# Antibody mutations against a Flavobacteriales RelE/ParE family toxin

The target was a type II toxin-antitoxin system RelE/ParE family toxin from Flavobacteriales.

Target sequence: MTYNLVILPQAQDEIHKAFEYYQHLSASALTNFDKQLEQVYHNLETNPFYQIRYKHLRAIPFKSFPFLVFFDVDQENYIIYIYSLFHTSQDPSKYPIR

Starting antibody Fv, numbered sequentially along each chain: VH: QVQLEQSGAEVKKPGSSVKVSCKASGPISRSDYLSWVRQAPGQGLEWMGRIIPTFGTTNYAQKFQGRVTFTADKSTATSYMELRSLKSEDTAVYYCARFVFGDDFIGMDVWGLGTTVTVSS VL: DIVMTQSPLSLPVIPGEPASISCRSSQSLLDSDGKNYLDWYLQKPGQSPQLLIYLASNRASGVPDRFSGSGSGTDFTLTISRVEAEDVGVYYCLQNVYLSLSTFGGGTKLEIK

In silico complex, binder last:
């Protein structure tokens, strides 16, 4: 069984800002960022039960970029809610709430 | 096998606006970029900018900054280019063209047929 | 902005003979991934542009073997090994090294003569 992803508004905004940032750096920077994002989505769709890292949220890191993806799993409906694309240089006090 | 269907020819007066549509024949993803390119009569191709339709992220060539707006409606797979404050120099064929970024990058492999915009008094 | 300069502006050729078109950029198009973000397009009379070559040297689907691209960094060449009548049109190079800004060359008109 695979899960369906729902990207919540805060995560949408953060992903858009990352795309804006990397497309100004170079074609390869954007390509590599999106490749990592797709790998994260694939991993979540196939096995989302990563360790809970903050309150009820689980997290999965990017391999080559300084980001964590915070998410929650609705196991009953096979839905993953992506709360944030969090830049790991930020203070943990800014982790998404709820 | 995506196809791009553009809206029909337009005749406009100086000072007015034009909005050209570009509809994709299939679903679009975050990997799809849509470029807008124009060609004045007897002239070369001129890149106007691009949009990532799924995010609405836009980049405009400096020449058009402030006069052009790209938008997209994901529910209809249709993107729009609006050019304001038209001048006779804006008479051209306006193309939309798609490419996919990432490991599958191929360049602009799908082009619309073009929309002729004529600006005359 | 990256300036793209094509030469020649016009290229008359005899069918069956080779042709070469040059494209030079004001900055390197070679990215850190080892790829050159330079495309070649052909616009046949009365048609939309069509992709011929991407990433400097890769032929797009359906493009005949007689078309080849070469070069790296700032200097690129499109070569047609044997020109055919259907190859007439205007050839454009395009840089995509920064996805936020693309630049076409001025074009090279290929004519049969």
């Amino acid at each position: 069984m695979t899960y369906n992803l729902v990207i919540l508004p805060q995560a949408q905004d953060e992903i858009h800002k990352a795309f804006e940032y990397y497309q100004h750096l170079s074609a390869s920077a954007l390509t590599n960022f999106d490749k990592q994002l797709e790998q994260v989505y694939h991993n979540l769709e196939t096995n989302p039960f990563y360790q809970i890292r903050y309150k009820h949220l689980r997290a999965i890191p990017f391999k080559s970029f300084p980001f964590l993806v915070f998410f929650d799993v609705d196991q009953e409906n096979y839905i993953i809610y992506i709360y944030s694309l969090f830049h790991t240089s930020q203070d943990p006090s800014k982790y998404p709430i709820r | 096998q995506v196809q791009l269907e553009q809206s029909g020819a337009e005749v406009k007066k100086p000072g007015s606006s034009v909005k050209v549509s570009c509809k994709a024949s299939g679903p679009i993803s975050r990997s799809d970029y849509l470029s807008w390119v124009r060609q004045a009569p007897g002239q070369g191709l001129e890149w106007m900018g691009r949009i990532i339709p799924t995010f609405g992220t836009t980049n405009y060539a400096q020449k058009f900054q402030g006069r052009v707006t790209f938008t997209a409606d994901k529910s209809t797979a249709t993107s729009y280019m609006e050019l304001r404050s038209l001048k006779s120099e804006d008479t051209a064929v306006y193309y939309c063209a798609r490419f996919v970024f990432g490991d599958d990058f191929i360049g602009m492999d799908v082009w619309g047929l073009g929309t002729t915009v004529t600006v005359s008094s | 902005d990256i300036v793209m300069t094509q030469s020649p502006l016009s290229l008359p050729v005899i069918p069956g003979e080779p042709a070469s078109i040059s494209c030079r950029s004001s900055q390197s198009l070679l990215d850190s991934d080892g790829k050159n973000y330079l495309d070649w397009y052909l616009q046949k009379p009365g048609q939309s542009p069509q992709l011929l070559i991407y990433l400097a040297s890769n032929r797009a689907s359906g493009v005949p073997d007689r078309f080849s691209g070469s070069g790296s960094g700032t200097d690129f060449t499109l070569t047609i090994s044997r020109v055919e009548a259907e190859d007439v049109g205007v050839y454009y190079c395009l840089q995509n090294v920064y996805l936020s800004l693309s630049t076409f060359g001025g074009g090279t008109k290929l004519e049969i003569k």

All structures and binding outcomes described here were computed, not measured.

## Trial 1: heavy-chain F101I

Heavy-chain F101, in CDR-H3, was changed to isoleucine. It had no assignable contacts, because the starting antibody could not be placed reliably on the target.

Predicted binding was stronger, and the mutant became the current lead. The complex now had a defined pose, with I101 resting against target T31. A compact, branched side chain may have fitted this helical surface more easily than a phenyl ring.

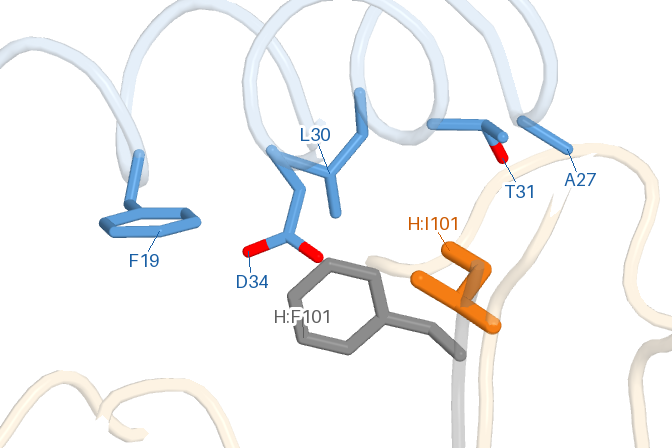
Heavy-chain F101I near target L30, T31 and D34, with the old side chain in gray, the new one in orange and target residues in blue. In every panel, a dashed line is a polar contact in that particular model; a bond that most other predictions lack is treated as absent in the text.

## Trial 2: light-chain V97M

The backbone of light-chain V97, in CDR-L3, formed a hydrogen bond with the backbone of target A27. This trial substituted methionine.

The mutant scored below the current lead and was set aside. Its pose was uncertain, so no new contacts could be read. Methionine offers the same backbone groups, but valine's β-branching may have helped hold them in position.

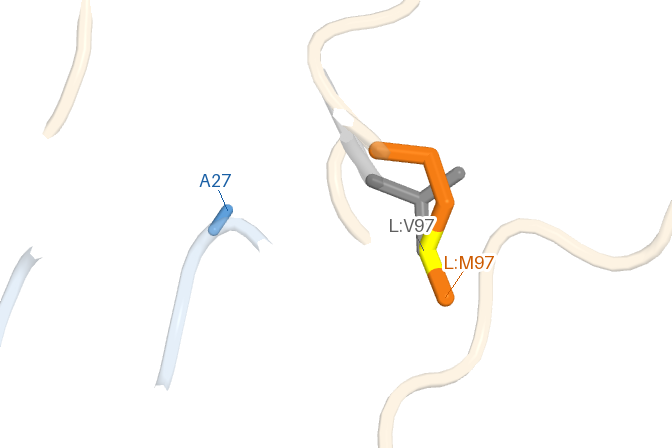
Light-chain V97M beside target A27.

## Trial 3: heavy-chain F55D + light-chain L99F

Heavy-chain F55, in CDR-H2, lay against target I7, I15, H16 and F19, and was changed to aspartate. Light-chain L99, in CDR-L3, became phenylalanine; it had touched target A27 and L30 and made a backbone hydrogen bond to Q23.

Predicted binding was far weaker, and neither mutation was kept. No reliable pose remained. Placing a carboxylate on a largely hydrophobic patch was a plausible cause, although this trial could not separate the two changes.

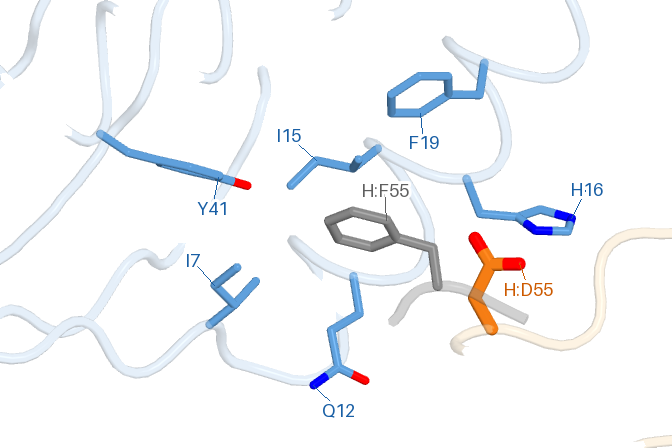
Heavy-chain F55D among target I7, I15, H16 and F19.

## Trial 4: light-chain Y37H

Light-chain Y37, in CDR-L1, rested against target A27 and was replaced with histidine.

This variant scored far below the current lead, which stayed in place. Again the model gave no dependable arrangement of the complex. The smaller, more polar imidazole may have been a poor cover for the alanine's methyl group.

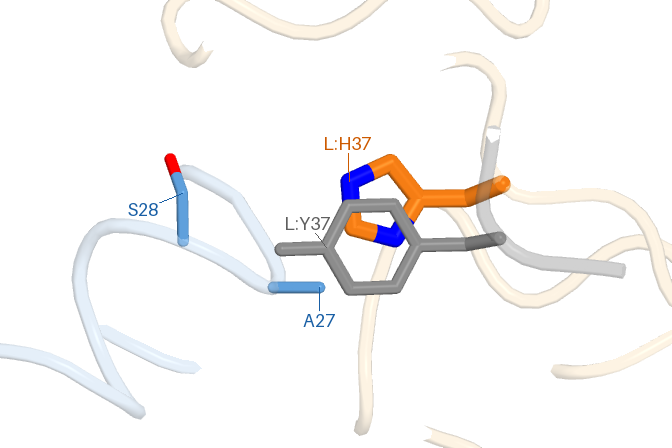
Light-chain Y37H near target A27 and S28.

## Trial 5: heavy-chain F55Y

Tyrosine replaced heavy-chain F55, adding a hydroxyl to the ring that contacted target I7, I15, H16 and F19.

The mutant was predicted to bind far better and became the current lead. Y55 stayed against target I15, H16 and F19 and gained a hydrogen bond to Y41. The I7 contact disappeared, as did that between heavy-chain I101 and target T31. Tyrosine probably suited the site by preserving aromatic packing while reaching a polar partner at its edge.

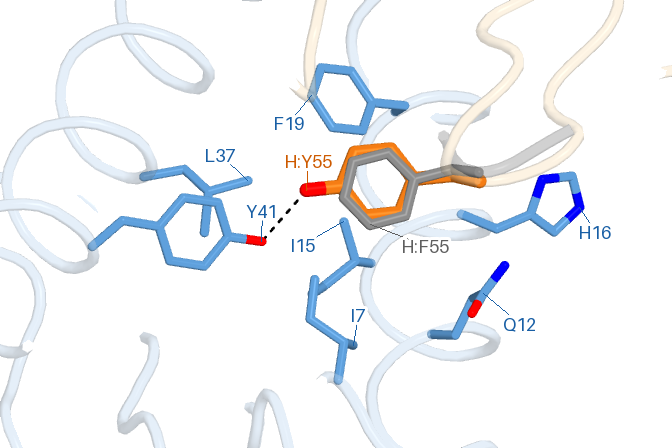
Heavy-chain F55Y with target I15, H16, F19 and Y41.

## Trial 6: light-chain S32T

Light-chain S32, in CDR-L1, only grazed target S28. Mutation to threonine added a methyl group.

Predicted binding was essentially unchanged, and serine was retained. T32 also just brushed target S28, suggesting that the methyl found little to bury.

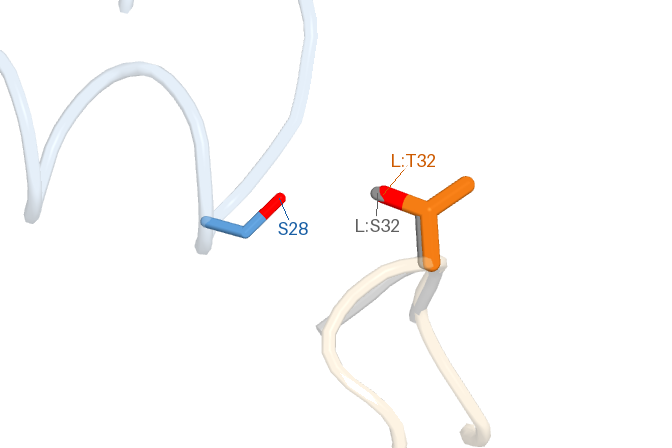
Light-chain S32T beside target S28.

## Trial 7: light-chain Y98R

Light-chain Y98, in CDR-L3, lay against target L25 and S26, where a helix gives way to a loop. It was changed to arginine.

The variant scored level with the current lead and was not adopted. R98 made only glancing contact with target Q23, H24, L25 and A27. Since losing the ring cost so little, its packing had probably offered little net benefit.

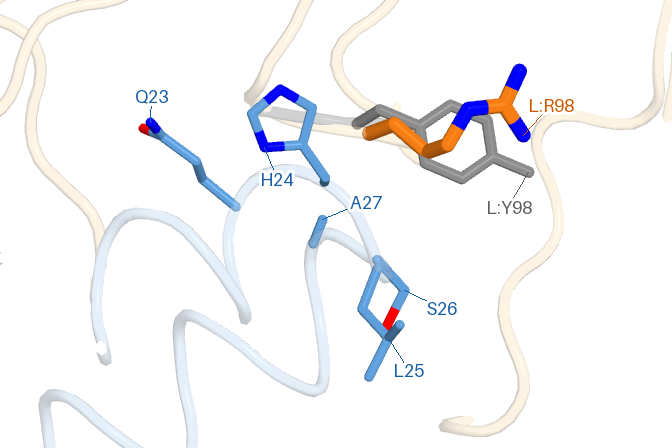
Light-chain Y98R along target Q23 to A27.

## Trial 8: heavy-chain R30H

Heavy-chain R30, in CDR-H1, formed salt bridges with target E38 and E45 and leaned on Y41. Histidine took its place.

Predicted binding was weaker, so arginine stayed. H30 still touched target Y41, but the salt bridges were gone, along with contacts from heavy-chain N59 and light-chain L99 to target Q23. Shorter and mostly neutral, histidine apparently could not serve the glutamates.

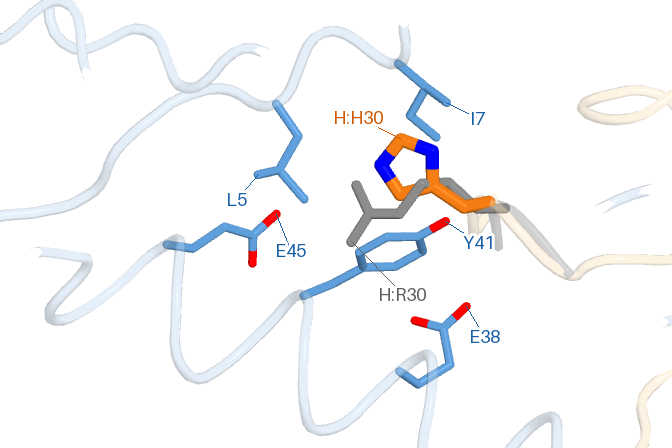
Heavy-chain R30H facing target E38, Y41 and E45.

## Trial 9: light-chain Y98V

Valine was tried in place of light-chain Y98, the ring adjoining target L25 and S26.

It scored above the current lead and was carried forward. V98 contacted target H24 instead. Heavy-chain Y33 and the backbone of heavy-chain T58 gained hydrogen bonds to target Q23, and light-chain D31 met target S28, while light-chain S100 lost its packing against Q23. A side chain smaller than tyrosine or arginine may have let the surrounding loops settle more favorably.

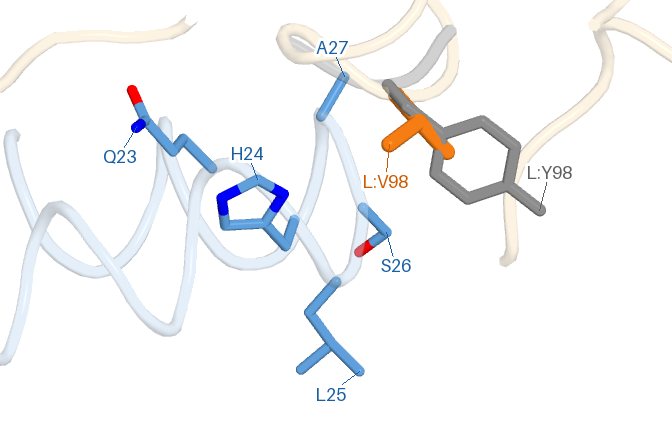
Light-chain Y98V near target H24, L25 and S26.

## Trial 10: heavy-chain I52L + light-chain S100A

Heavy-chain I52, in CDR-H2, touched target F19 and became leucine. Light-chain S100, in CDR-L3, became alanine; it had contacted and hydrogen-bonded to target H24, and its backbone bonded to that of Q23.

The double mutant was predicted to bind better and took over as the current lead. L52 remained against target F19. A100 lost the hydrogen bond to target H24 but kept the backbone bond and nestled against both Q23 and H24. Nonpolar fit may have improved at either site, but this trial alone could credit neither mutation.

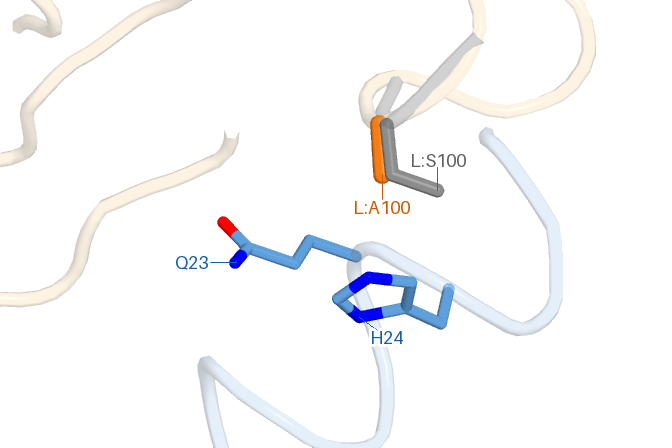
Light-chain S100A beside target Q23 and H24.

## Trial 11: heavy-chain G56D

Heavy-chain G56, in CDR-H2, lay just within reach of target H16 and was mutated to aspartate.

Predicted binding hardly moved, and glycine was kept. D56 gained a backbone-mediated hydrogen bond to target H16, while heavy-chain T57 lost its packing against that residue. The two effects may have cancelled.

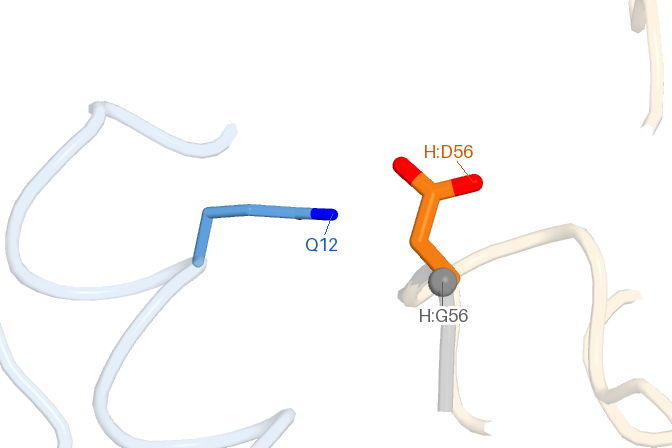
Heavy-chain G56D near target Q12.

## Trial 12: heavy-chain L52I

Heavy-chain L52, in contact with target F19, was returned to isoleucine, with light-chain A100 left in place.

The reversion scored below the current lead and was dropped. I52 still touched target F19, but heavy-chain Y33 lost its hydrogen bond to target Q23, and light-chain D31 its packing against target S28. This comparison isolated a benefit of leucine, perhaps because its branching seated the antibody better. The separate value of light-chain S100A remained unknown.

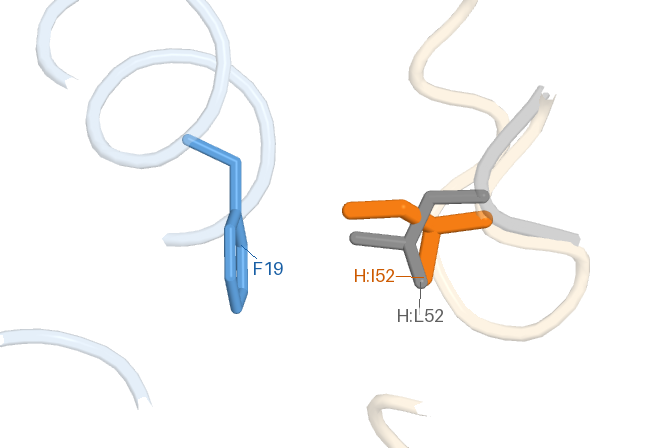
Heavy-chain L52I against target F19.

## Trial 13: light-chain S32T + L99F

Two earlier mutations were combined. In the current lead, light-chain S32 hydrogen-bonded to target S28, and light-chain L99 touched target A27 and L30.

The pair left predicted binding about the same and was not retained. T32 only skimmed target S28, while F99 contacted L30 and made a backbone hydrogen bond to Q23. Heavy-chain F105 reached target A27, but heavy-chain S31 lost its hydrogen bond to target E38, and heavy-chain Y33 and D103 lost packing against target L30 and K35, respectively.

Tolerance of F99 here pointed to heavy-chain F55D as the likelier problem in trial 3, although the background had since changed.

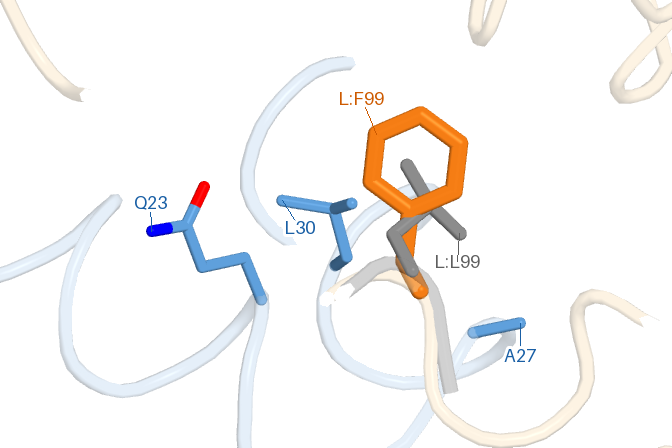
Light-chain L99F among target Q23, A27 and L30.

## Trial 14: heavy-chain R30F + N59D

Phenylalanine replaced heavy-chain R30, the partner of target E38, E45 and Y41. Aspartate replaced heavy-chain N59, a CDR-H2 residue that touched and hydrogen-bonded to target Q23.

This combination was predicted to bind worse and was discarded. F30 contacted target I7 and Y41 without salt bridges, while D59 preserved the interactions with Q23. Heavy-chain Y55 reached target I7, heavy-chain Y33 traded packing against target L30 for Q23, and heavy-chain T58 lost its backbone bond to Q23. Loss of the positive charge was the likeliest explanation, as with R30H, but a cost from N59D could not be excluded.

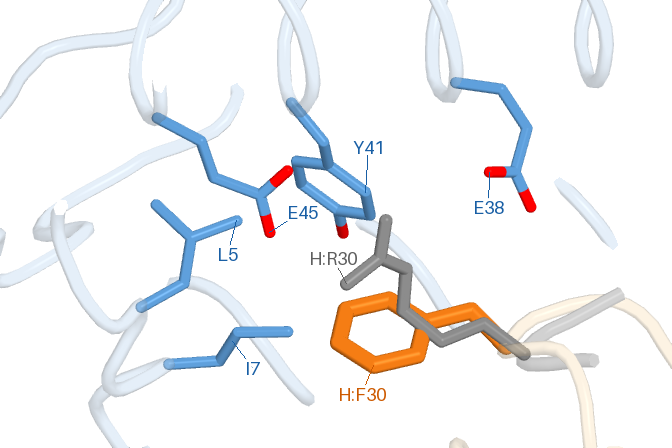
Heavy-chain R30F near target I7, E38, Y41 and E45.

## Trial 15: heavy-chain N59S

Heavy-chain N59, hydrogen-bonded to target Q23, was shortened to serine.

The mutant scored about even with the current lead, and asparagine remained. S59 scarcely reached target Q23. Heavy-chain Y33 also lost its hydrogen bond to Q23, and both it and heavy-chain I101 lost contact with target L30. The contacts did not explain why these losses cost so little.

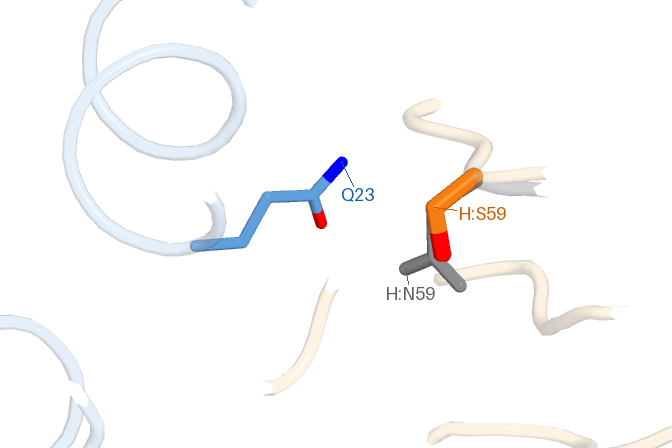
Heavy-chain N59S beside target Q23.

## The final design

The best design came from trial 10 and carried heavy-chain I52L + F55Y + F101I and light-chain Y98V + S100A. It was predicted to bind far better than the starting antibody, with a confidently modelled interface.

Final sequence: VH: QVQLEQSGAEVKKPGSSVKVSCKASGPISRSDYLSWVRQAPGQGLEWMGRILPTYGTTNYAQKFQGRVTFTADKSTATSYMELRSLKSEDTAVYYCARFVIGDDFIGMDVWGLGTTVTVSS VL: DIVMTQSPLSLPVIPGEPASISCRSSQSLLDSDGKNYLDWYLQKPGQSPQLLIYLASNRASGVPDRFSGSGSGTDFTLTISRVEAEDVGVYYCLQNVVLALSTFGGGTKLEIK

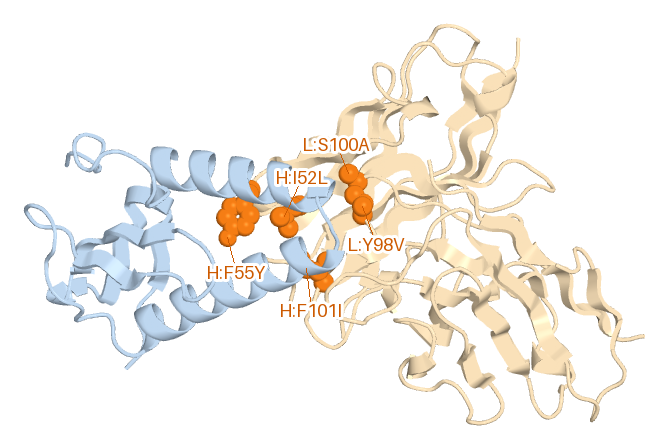
The final complex, with the target in pale blue, the antibody in pale orange and side chains that differ from the start as orange spheres.

## What this target wants from a binder

On the target's I15, H16 and F19 patch, the predictions favored an aromatic residue at heavy-chain 55, especially tyrosine, which also reached target Y41. Alongside it, leucine at heavy-chain 52 was preferred to isoleucine against target F19. Target E38 and E45 favored the long, positive side chain of heavy-chain R30, while heavy-chain I101 supplied compact packing against target L30 and D34.

Around target Q23 to S28, the predictions favored light-chain Y37 and V97 next to A27, a small valine at light-chain 98, and backbone hydrogen bonding from CDR-L3. Light-chain 32 and 99 and heavy-chain 56 and 59 tolerated some substitution without gain.

The predictions argued against removing the charge at heavy-chain 30, or placing histidine at light-chain 37, methionine at light-chain 97 or, with less certainty, aspartate at heavy-chain 55.